User: A leucine on a helix near the target's C-terminus sits among the side chains of a nanobody's CDR2 and CDR3 loops. The target is a bacterial GIY-YIG domain-containing protein.

Target sequence: MEGKFFVYILQSESDGTYYVGYSGNPEKRLLIHNSSVDSWSSRKKPWRIIYKEEFTNRSDAIIREKEIKRQKSRKFIEKLILSIGDVV

Starting nanobody: QVQLVESGGGLVQPGGSLRLSCAASGFTLGLFIMTWVRQAPGKGPEWIAVIFSNVPKPRTDSTKGRFTISRDNAKNTLYLQMTSLKPEDTALYYCAKLNYLTWELDYRGPGTQVTVSS

This is the structural model for those sequences.
């Protein structure tokens, strides 16, 4: 069962914090984050998906996730989101 | 619920300046992609600029360098600073909240009229 892989970005609706991850199912991961009782993620819920990027293999998704995380920059993520409008 | 209300339009002479305001209620404006759009009679809508958080991005060459999008998160208000106004800038100006994934308008305000005439 070969699936799709996604790099996704969540935004906290409570304080605007970004979370970068990868998953075969970002919507399922979102439900987990929004139903969590652990102290970090529960203090910042609800979360919403603001970015998805699809890949056909896991290693490309991991490389992309690491590239985004290495920036350690809210402004980089915000420019990435704004660049989506250039294509559409 | 969600509401966007524009203000600051009016009649202005060529070369003048105006600042448009867009007061948001029912949501935190700073969490969303926001835009200013203008609609002149007989023309299609024109995206002027977008902003996400504090990162602005011009969308059209016709207003580049003359119009600046900004926001004040404490007042939950979006702005469009317009300078060097021309008769061609005469239009209904409205603000809108964009969908992150589709980039379609989720909500828009009723708009404020700007008329540039001698």
């Amino acid at each position: 069962m070969e699936g799709k892989f996604f790099v996704y970005i969540l935004q906290s609706e409570s304080d605007g914090t970004y979370y970068v991850g990868y998953s075969g199912n970002p919507e399922k991961r979102l439900l987990i984050h929004n139903s969590s009782v652990d102290s970090w993620s529960s203090r910042k819920k609800p979360w919403r998906i603001i970015y998805k990027e699809e890949f056909t293999n896991r290693s490309d998704a991991i490389i992309r996730e690491k590239e985004i995380k290495r920036q350690k920059s809210r402004k980089f993520i915000e420019k990435l989101i704004l660049s989506i409008g250039d294509v559409v | 619920q969600v509401q966007l209300v524009e203000s600051g339009g009016g009649l202005v002479q060529p070369g003048g300046s105006l600042r448009l305001s867009c007061a948001a209620s029912g949501f935190t404006l700073g969490l969303f992609i926001m835009t200013w759009v203008r609609q002149a009679p007989g023309k299609g809508p024109e995206w002027i600029a977008v902003i996400f958080s504090n990162v602005p991005k011009p969308r059209t060459d016709s207003t580049k360098g003359r119009f600046t999008i900004s926001r004040d998160n404490a007042k939950n208000t979006l702005y469009l600073q317009m300078t060097s106004l021309k008769p061609e800038d005469t239009a209904l100006y409205y603000c809108a909240k964009l969908n992150y994934l589709t980039w379609e308008l989720d909500y828009r305000g009723p708009g404020t009229q700007v008329t540039v005439s001698s």

What surrounds that leucine?

Expert: It is target Leu82, numbering each chain sequentially rather than by an antibody scheme. Binder Val50, Phe52, Val55, Lys57 and Trp103 all rest against it. The target's acidic Glu78 and Asp86 flank it, and a nearby strand presents Arg48 and Ile50. Every structure and binding outcome here comes from computation rather than experiment.

User: True or false: the mutant with tyrosine in place of Phe32 would outperform the starting nanobody.

Expert: False, the two are predicted to tie. This CDR1 ring lies against target Arg48 either way. Tyrosine adds a hydrogen bond to that arginine, perhaps worth little more than a bond to water. The starting sequence remains the working design, meaning the best so far.

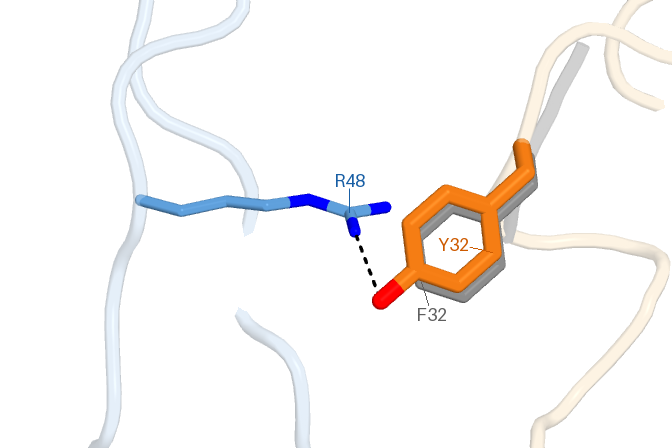
Tyrosine in place of binder Phe32 beside target Arg48, with the old side chain gray, the new one orange and target residues blue. Dashes in these pictures mark polar contacts in a single prediction; the text follows the consensus of the predictions, so the two can differ.

User: Is weaker binding expected with tyrosine in place of Leu31?

Expert: Yes, the predicted binding is weaker. Leu31, in CDR1, touches target Glu13, and its backbone hydrogen-bonds to target Arg48. The mutant has no reliable modelled position, so it is only an inference that the larger ring fits poorly.

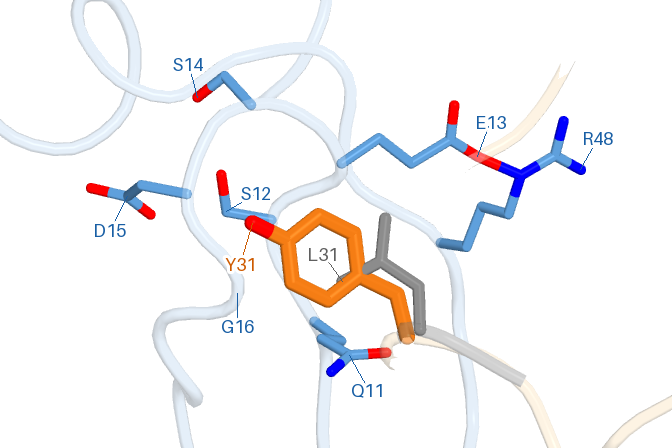
Tyrosine in place of binder Leu31, near target Gln11, Glu13 and Arg48.

User: Is histidine in place of Val55 expected to increase affinity?

Expert: No, a large decrease is expected. Val55, in CDR2, nestles against Glu78, Lys79 and Leu82 on the target helix. A bigger, more polar ring may not suit that spot, though how the mutant would sit is uncertain.

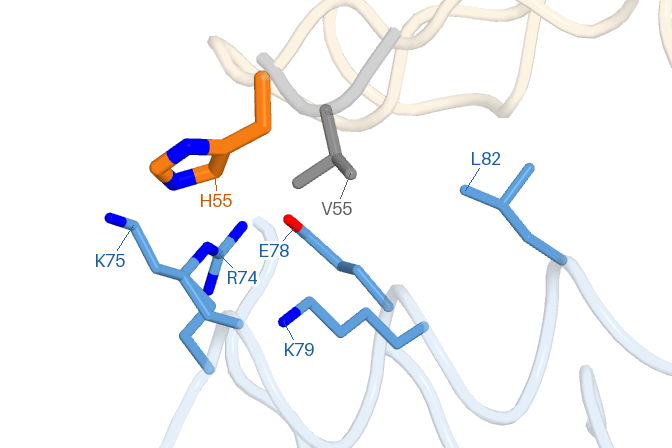
Histidine in place of binder Val55, near target Glu78, Lys79 and Leu82.

User: True or false: valine in place of Leu101 would improve on the working design.

Expert: False, it is predicted to underperform. Leu101, in CDR3, only grazes target Ile50 and Tyr51, and the mutant cannot be placed with confidence. Such light contacts do not readily explain the loss.

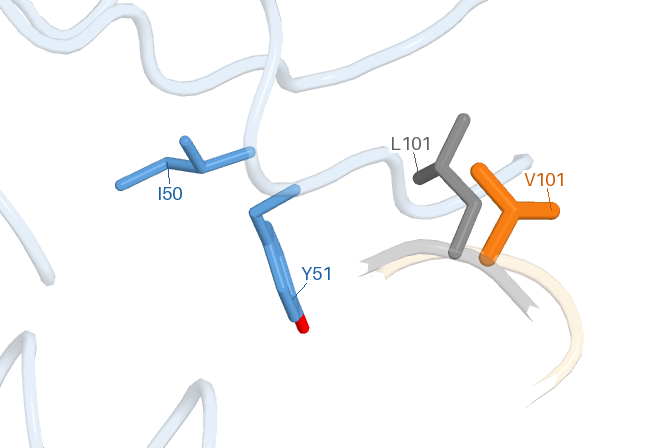
Valine in place of binder Leu101, beside target Ile50 and Tyr51.

User: Would the mutant with valine in place of Leu31 be expected to bind less well than the working design?

Expert: Yes, it is predicted to bind much less well. The shorter valine might fail to reach target Glu13 as leucine does, or unsettle the backbone bond to target Arg48. No dependable structure of the mutant is available to check either idea.

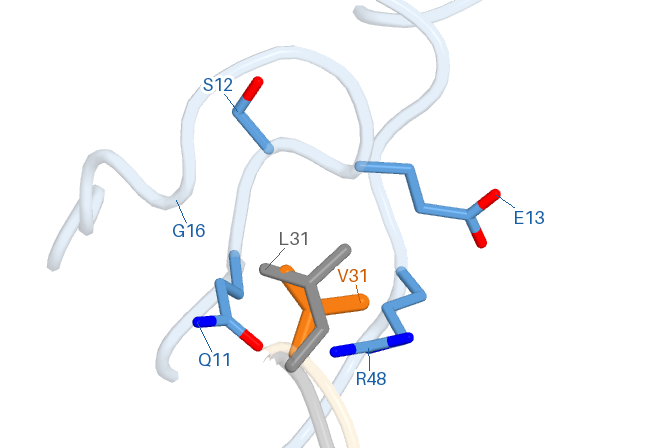
Valine in place of binder Leu31, with target Gln11, Glu13 and Arg48.

User: Is glutamate in place of Lys57 expected to raise affinity?

Expert: No, a decrease is expected. Lys57, in CDR2, lies along target Leu82 and forms a salt bridge with target Asp86. The mutant's arrangement is unresolved, but reversing the charge plausibly turns that attraction into repulsion.

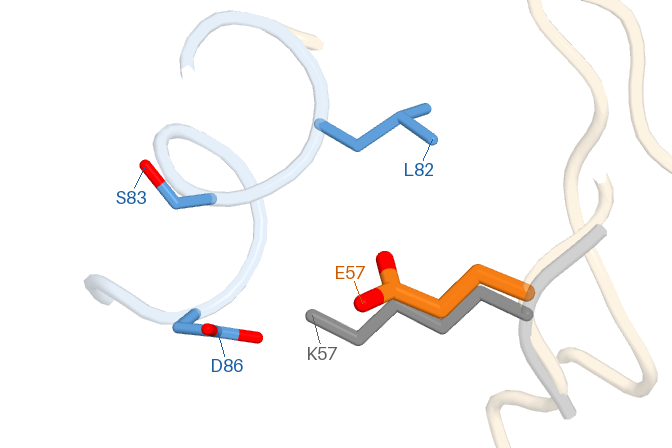
Glutamate in place of binder Lys57, near target Leu82, Ser83 and Asp86.

User: True or false: histidine in place of Lys57 would beat the working design.

Expert: False, it is predicted to bind less well, again without a trustworthy placement. Histidine is shorter than lysine and mostly uncharged at neutral pH. Together, these mutants suggest the position benefits from a positive charge that can reach target Asp86.

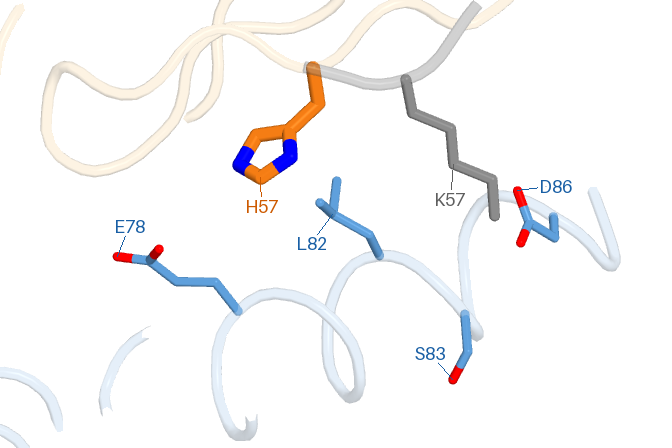
Histidine in place of binder Lys57, near target Glu78, Leu82 and Asp86.

User: Would one anticipate a drop in predicted binding with glycine in place of Phe52?

Expert: Yes, a drop is expected. This CDR2 ring fills a largely hydrophobic patch formed by target Tyr18, Glu78, Ile81 and Leu82. Removing the side chain presumably leaves the patch uncovered, although the mutant's geometry is unclear.

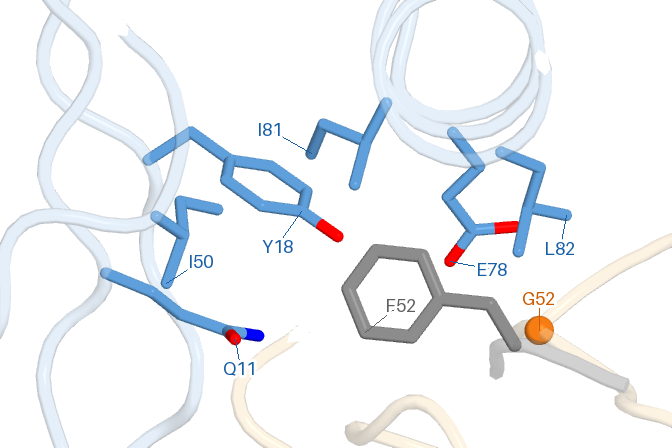
Glycine in place of binder Phe52, facing target Tyr18, Glu78, Ile81 and Leu82.

User: Is leucine in place of Arg59 expected to increase affinity?

Expert: No, little change is expected. Arg59, in CDR2, hydrogen-bonds to the backbone of target Gly85 and forms a salt bridge with target Asp86. Leucine makes no lasting contact, while binder Lys57 gains a hydrogen bond to the backbone of target Leu82. That may compensate, or the arginine's bonds may contribute little. Arg59 stays.

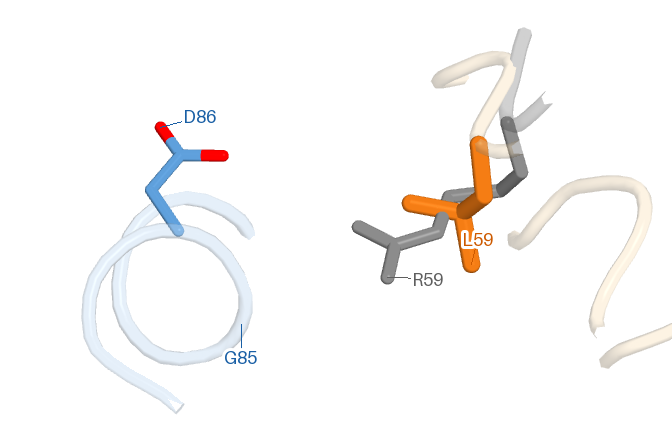
Leucine in place of binder Arg59, beside target Gly85 and Asp86.

User: True or false: glycine in place of Ser53 would outperform the working design.

Expert: True, it is predicted to bind far better. Ser53, in CDR2, touches and hydrogen-bonds to target Glu78, which glycine hardly reaches. However, the backbone of binder Asn54 now bonds to Glu78, and binder Leu31 gains packing and a backbone hydrogen bond with target Gln11. Glycine's small size and flexibility may let the loops settle closer, outweighing the lost bond. The mutation joins the working design.

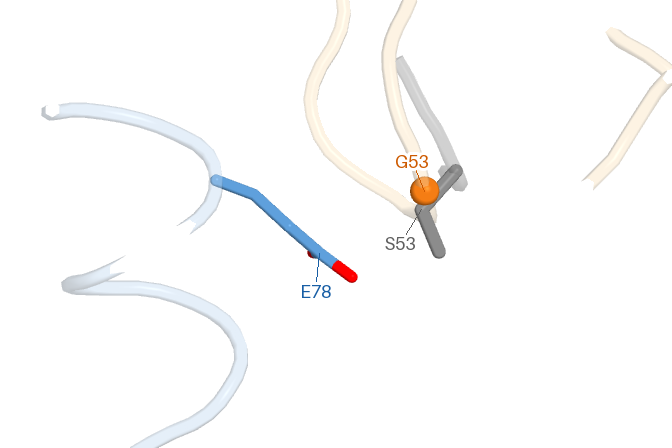
Glycine in place of binder Ser53, beside target Glu78.

User: Is weaker binding expected with phenylalanine in place of Tyr100?

Expert: No, the predicted binding improves. In the current working design, this CDR3 tyrosine rests on target Arg48, Ile49 and Ile50 and hydrogen-bonds to the Ile49 backbone. Phenylalanine gives up Ile49 but reaches target Ile81. Binder Leu101 also settles onto target Ile49 and Ile50, and binder Arg59 onto target Gly85. Without a hydroxyl to satisfy, the ring may fit better among the isoleucines. Phe100 is carried forward with Gly53.

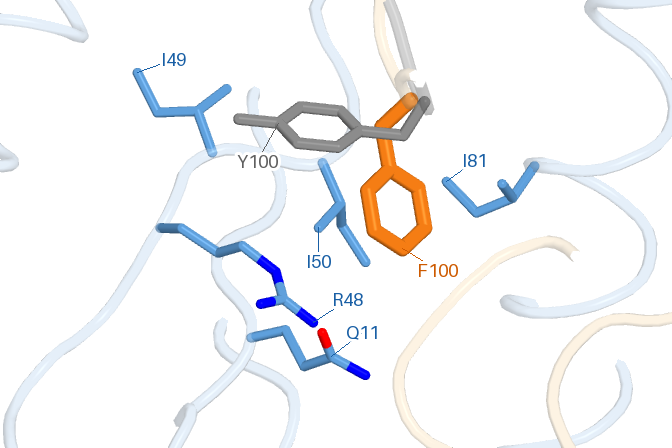
Phenylalanine in place of binder Tyr100, among target Arg48, Ile49, Ile50 and Ile81.

User: Is isoleucine in place of Phe52 expected to strengthen binding?

Expert: No, a large drop is expected. Phe52 now touches target Ile50 as well as Tyr18, Glu78, Ile81 and Leu82. Isoleucine is also hydrophobic, so its shape, branched right beside the backbone, is the likelier problem. That is tentative, since no convincing bound arrangement emerges.

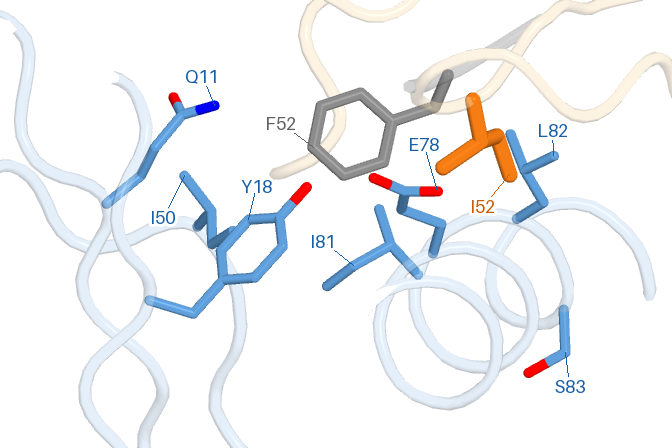
Isoleucine in place of binder Phe52, overlaid on the earlier design's pose near target Tyr18, Ile50, Ile81 and Leu82.

User: True or false: leucine in place of Phe52 would surpass the working design.

Expert: False, a tie is predicted. Leucine keeps target Glu78, Ile81 and Leu82 but loses Tyr18 and Ile50. Binder Ile33 shifts from target Ile81 to Leu82, and binder Asn54 loses its backbone bond to Glu78. An aromatic ring thus seems optional: leucine, branching farther out than isoleucine, may cover the helix well enough. Phe52 stays.

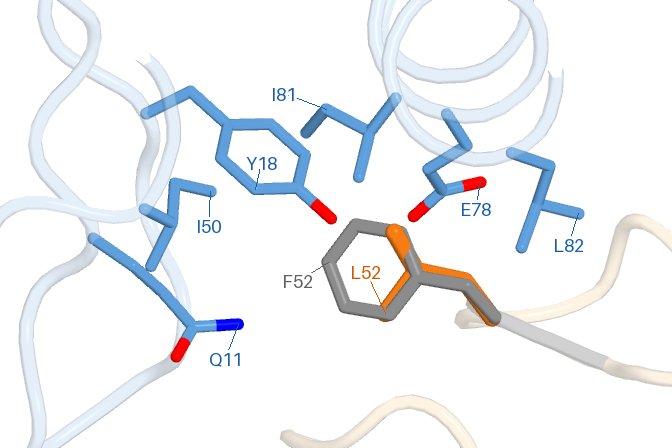
Leucine in place of binder Phe52, facing target Tyr18, Glu78, Ile81 and Leu82.

User: Would one anticipate poorer predicted binding with isoleucine in place of Leu31?

Expert: No, comparable binding is expected. Isoleucine preserves the backbone bonds to target Gln11 and Arg48 and the contact with Glu13, losing only the packing against Gln11. It branches as valine does, so size may matter more than branching here, although the valine mutant has a different parent design. Leu31 is retained.

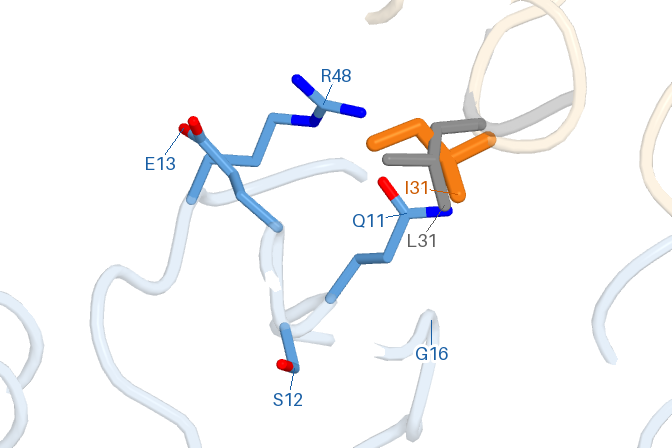
Isoleucine in place of binder Leu31, near target Gln11, Glu13 and Arg48.

User: Is threonine in place of Pro56 expected to increase affinity?

Expert: Yes, an increase is expected. This CDR2 proline has no consistent contact with the target, and threonine merely brushes target Leu82, so contacts do not explain the gain. Releasing proline's backbone constraint might help the loop adjust. Thr56 enters the working design.

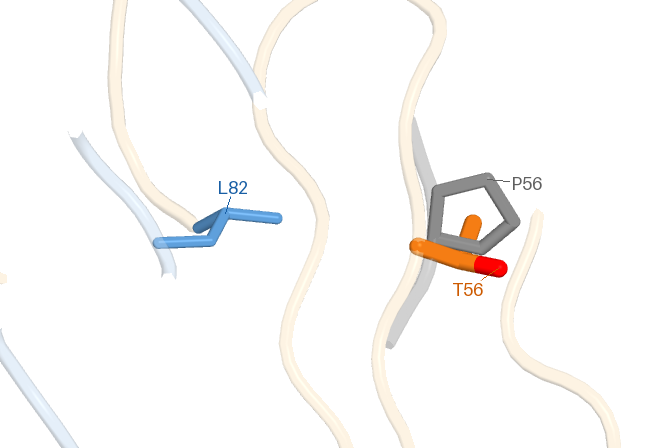
Threonine in place of binder Pro56, beside target Leu82.

User: True or false: tyrosine in place of Trp103 would outperform the working design.

Expert: False, it is predicted to underperform. Trp103, in CDR3, spreads over target Leu82, Ile84 and Gly85. Tyrosine keeps Ile84 and Gly85 and hydrogen-bonds to the backbone of target Ile81 and Leu82, but loses the packing against Leu82. The new bonds apparently do not repay the loss of tryptophan's broad surface.

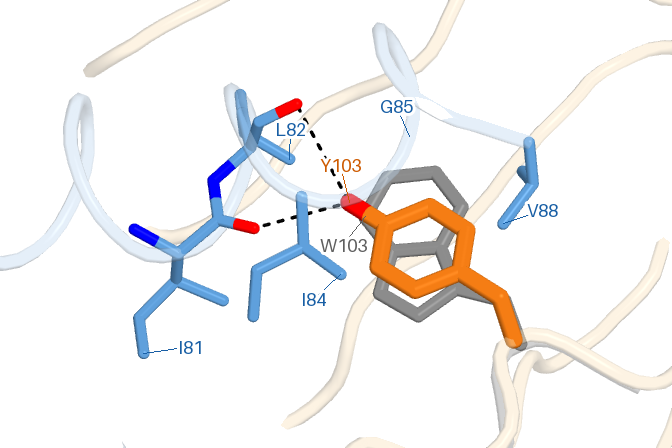
Tyrosine in place of binder Trp103, near target Ile81, Leu82, Ile84 and Gly85.

User: Would the mutant with tryptophan in place of Phe100 be expected to bind less well?

Expert: Yes, its predicted binding is far weaker. Phenylalanine lies against target Arg48, Ile50 and Ile81, whereas tryptophan lies on Ile49, Ile50 and Tyr51 and hydrogen-bonds to the Ile49 backbone. Binder Leu31 picks up contact with target Glu13 and a backbone bond to Arg48. But binder Lys57 comes off target Leu82, and binder Arg59 loses its packing on target Gly85 and its salt bridge with Asp86. The bulkier ring may tilt the nanobody away from the helix. Phe100 stays.

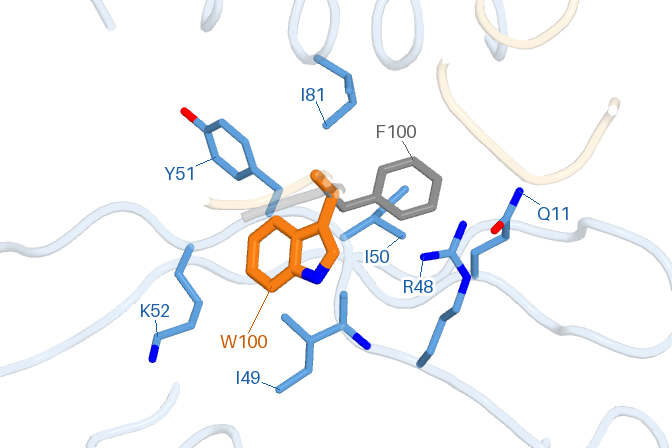
Tryptophan in place of binder Phe100, among target Arg48, Ile49, Ile50, Tyr51 and Ile81.

User: Which design comes out best overall?

Expert: The one with glycine in place of Ser53, threonine in place of Pro56 and phenylalanine in place of Tyr100. It is predicted to bind far better than the start, and its interface is modelled with confidence.

Final sequence: QVQLVESGGGLVQPGGSLRLSCAASGFTLGLFIMTWVRQAPGKGPEWIAVIFGNVTKPRTDSTKGRFTISRDNAKNTLYLQMTSLKPEDTALYYCAKLNFLTWELDYRGPGTQVTVSS

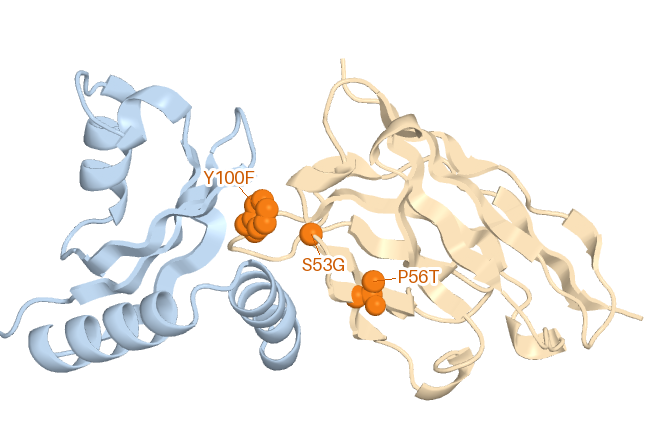
The whole final complex, with the target pale blue, the binder pale orange and the side chains that differ from the start as orange spheres.

User: What does this target want from a binder?

Expert: The predictions favor well-fitted hydrophobic cover over target Ile50, Ile81 and Leu82. On the binder, that means phenylalanine or leucine at 52, valine at 55, phenylalanine at 100, leucine at 101 and tryptophan at 103. Around this core, they favor leucine or isoleucine at 31, glycine at 53, threonine at 56, and lysine at 57 facing target Asp86. Tyrosine at 32 and leucine at 59 are tolerated.

They disfavor tyrosine or valine at 31, glycine or isoleucine at 52, histidine at 55, glutamate or histidine at 57, tryptophan at 100, valine at 101 and tyrosine at 103. An extra side-chain hydrogen bond brings no predicted advantage at 32, 53, 100 or 103, so the predictions favor choosing these side chains for size and shape first.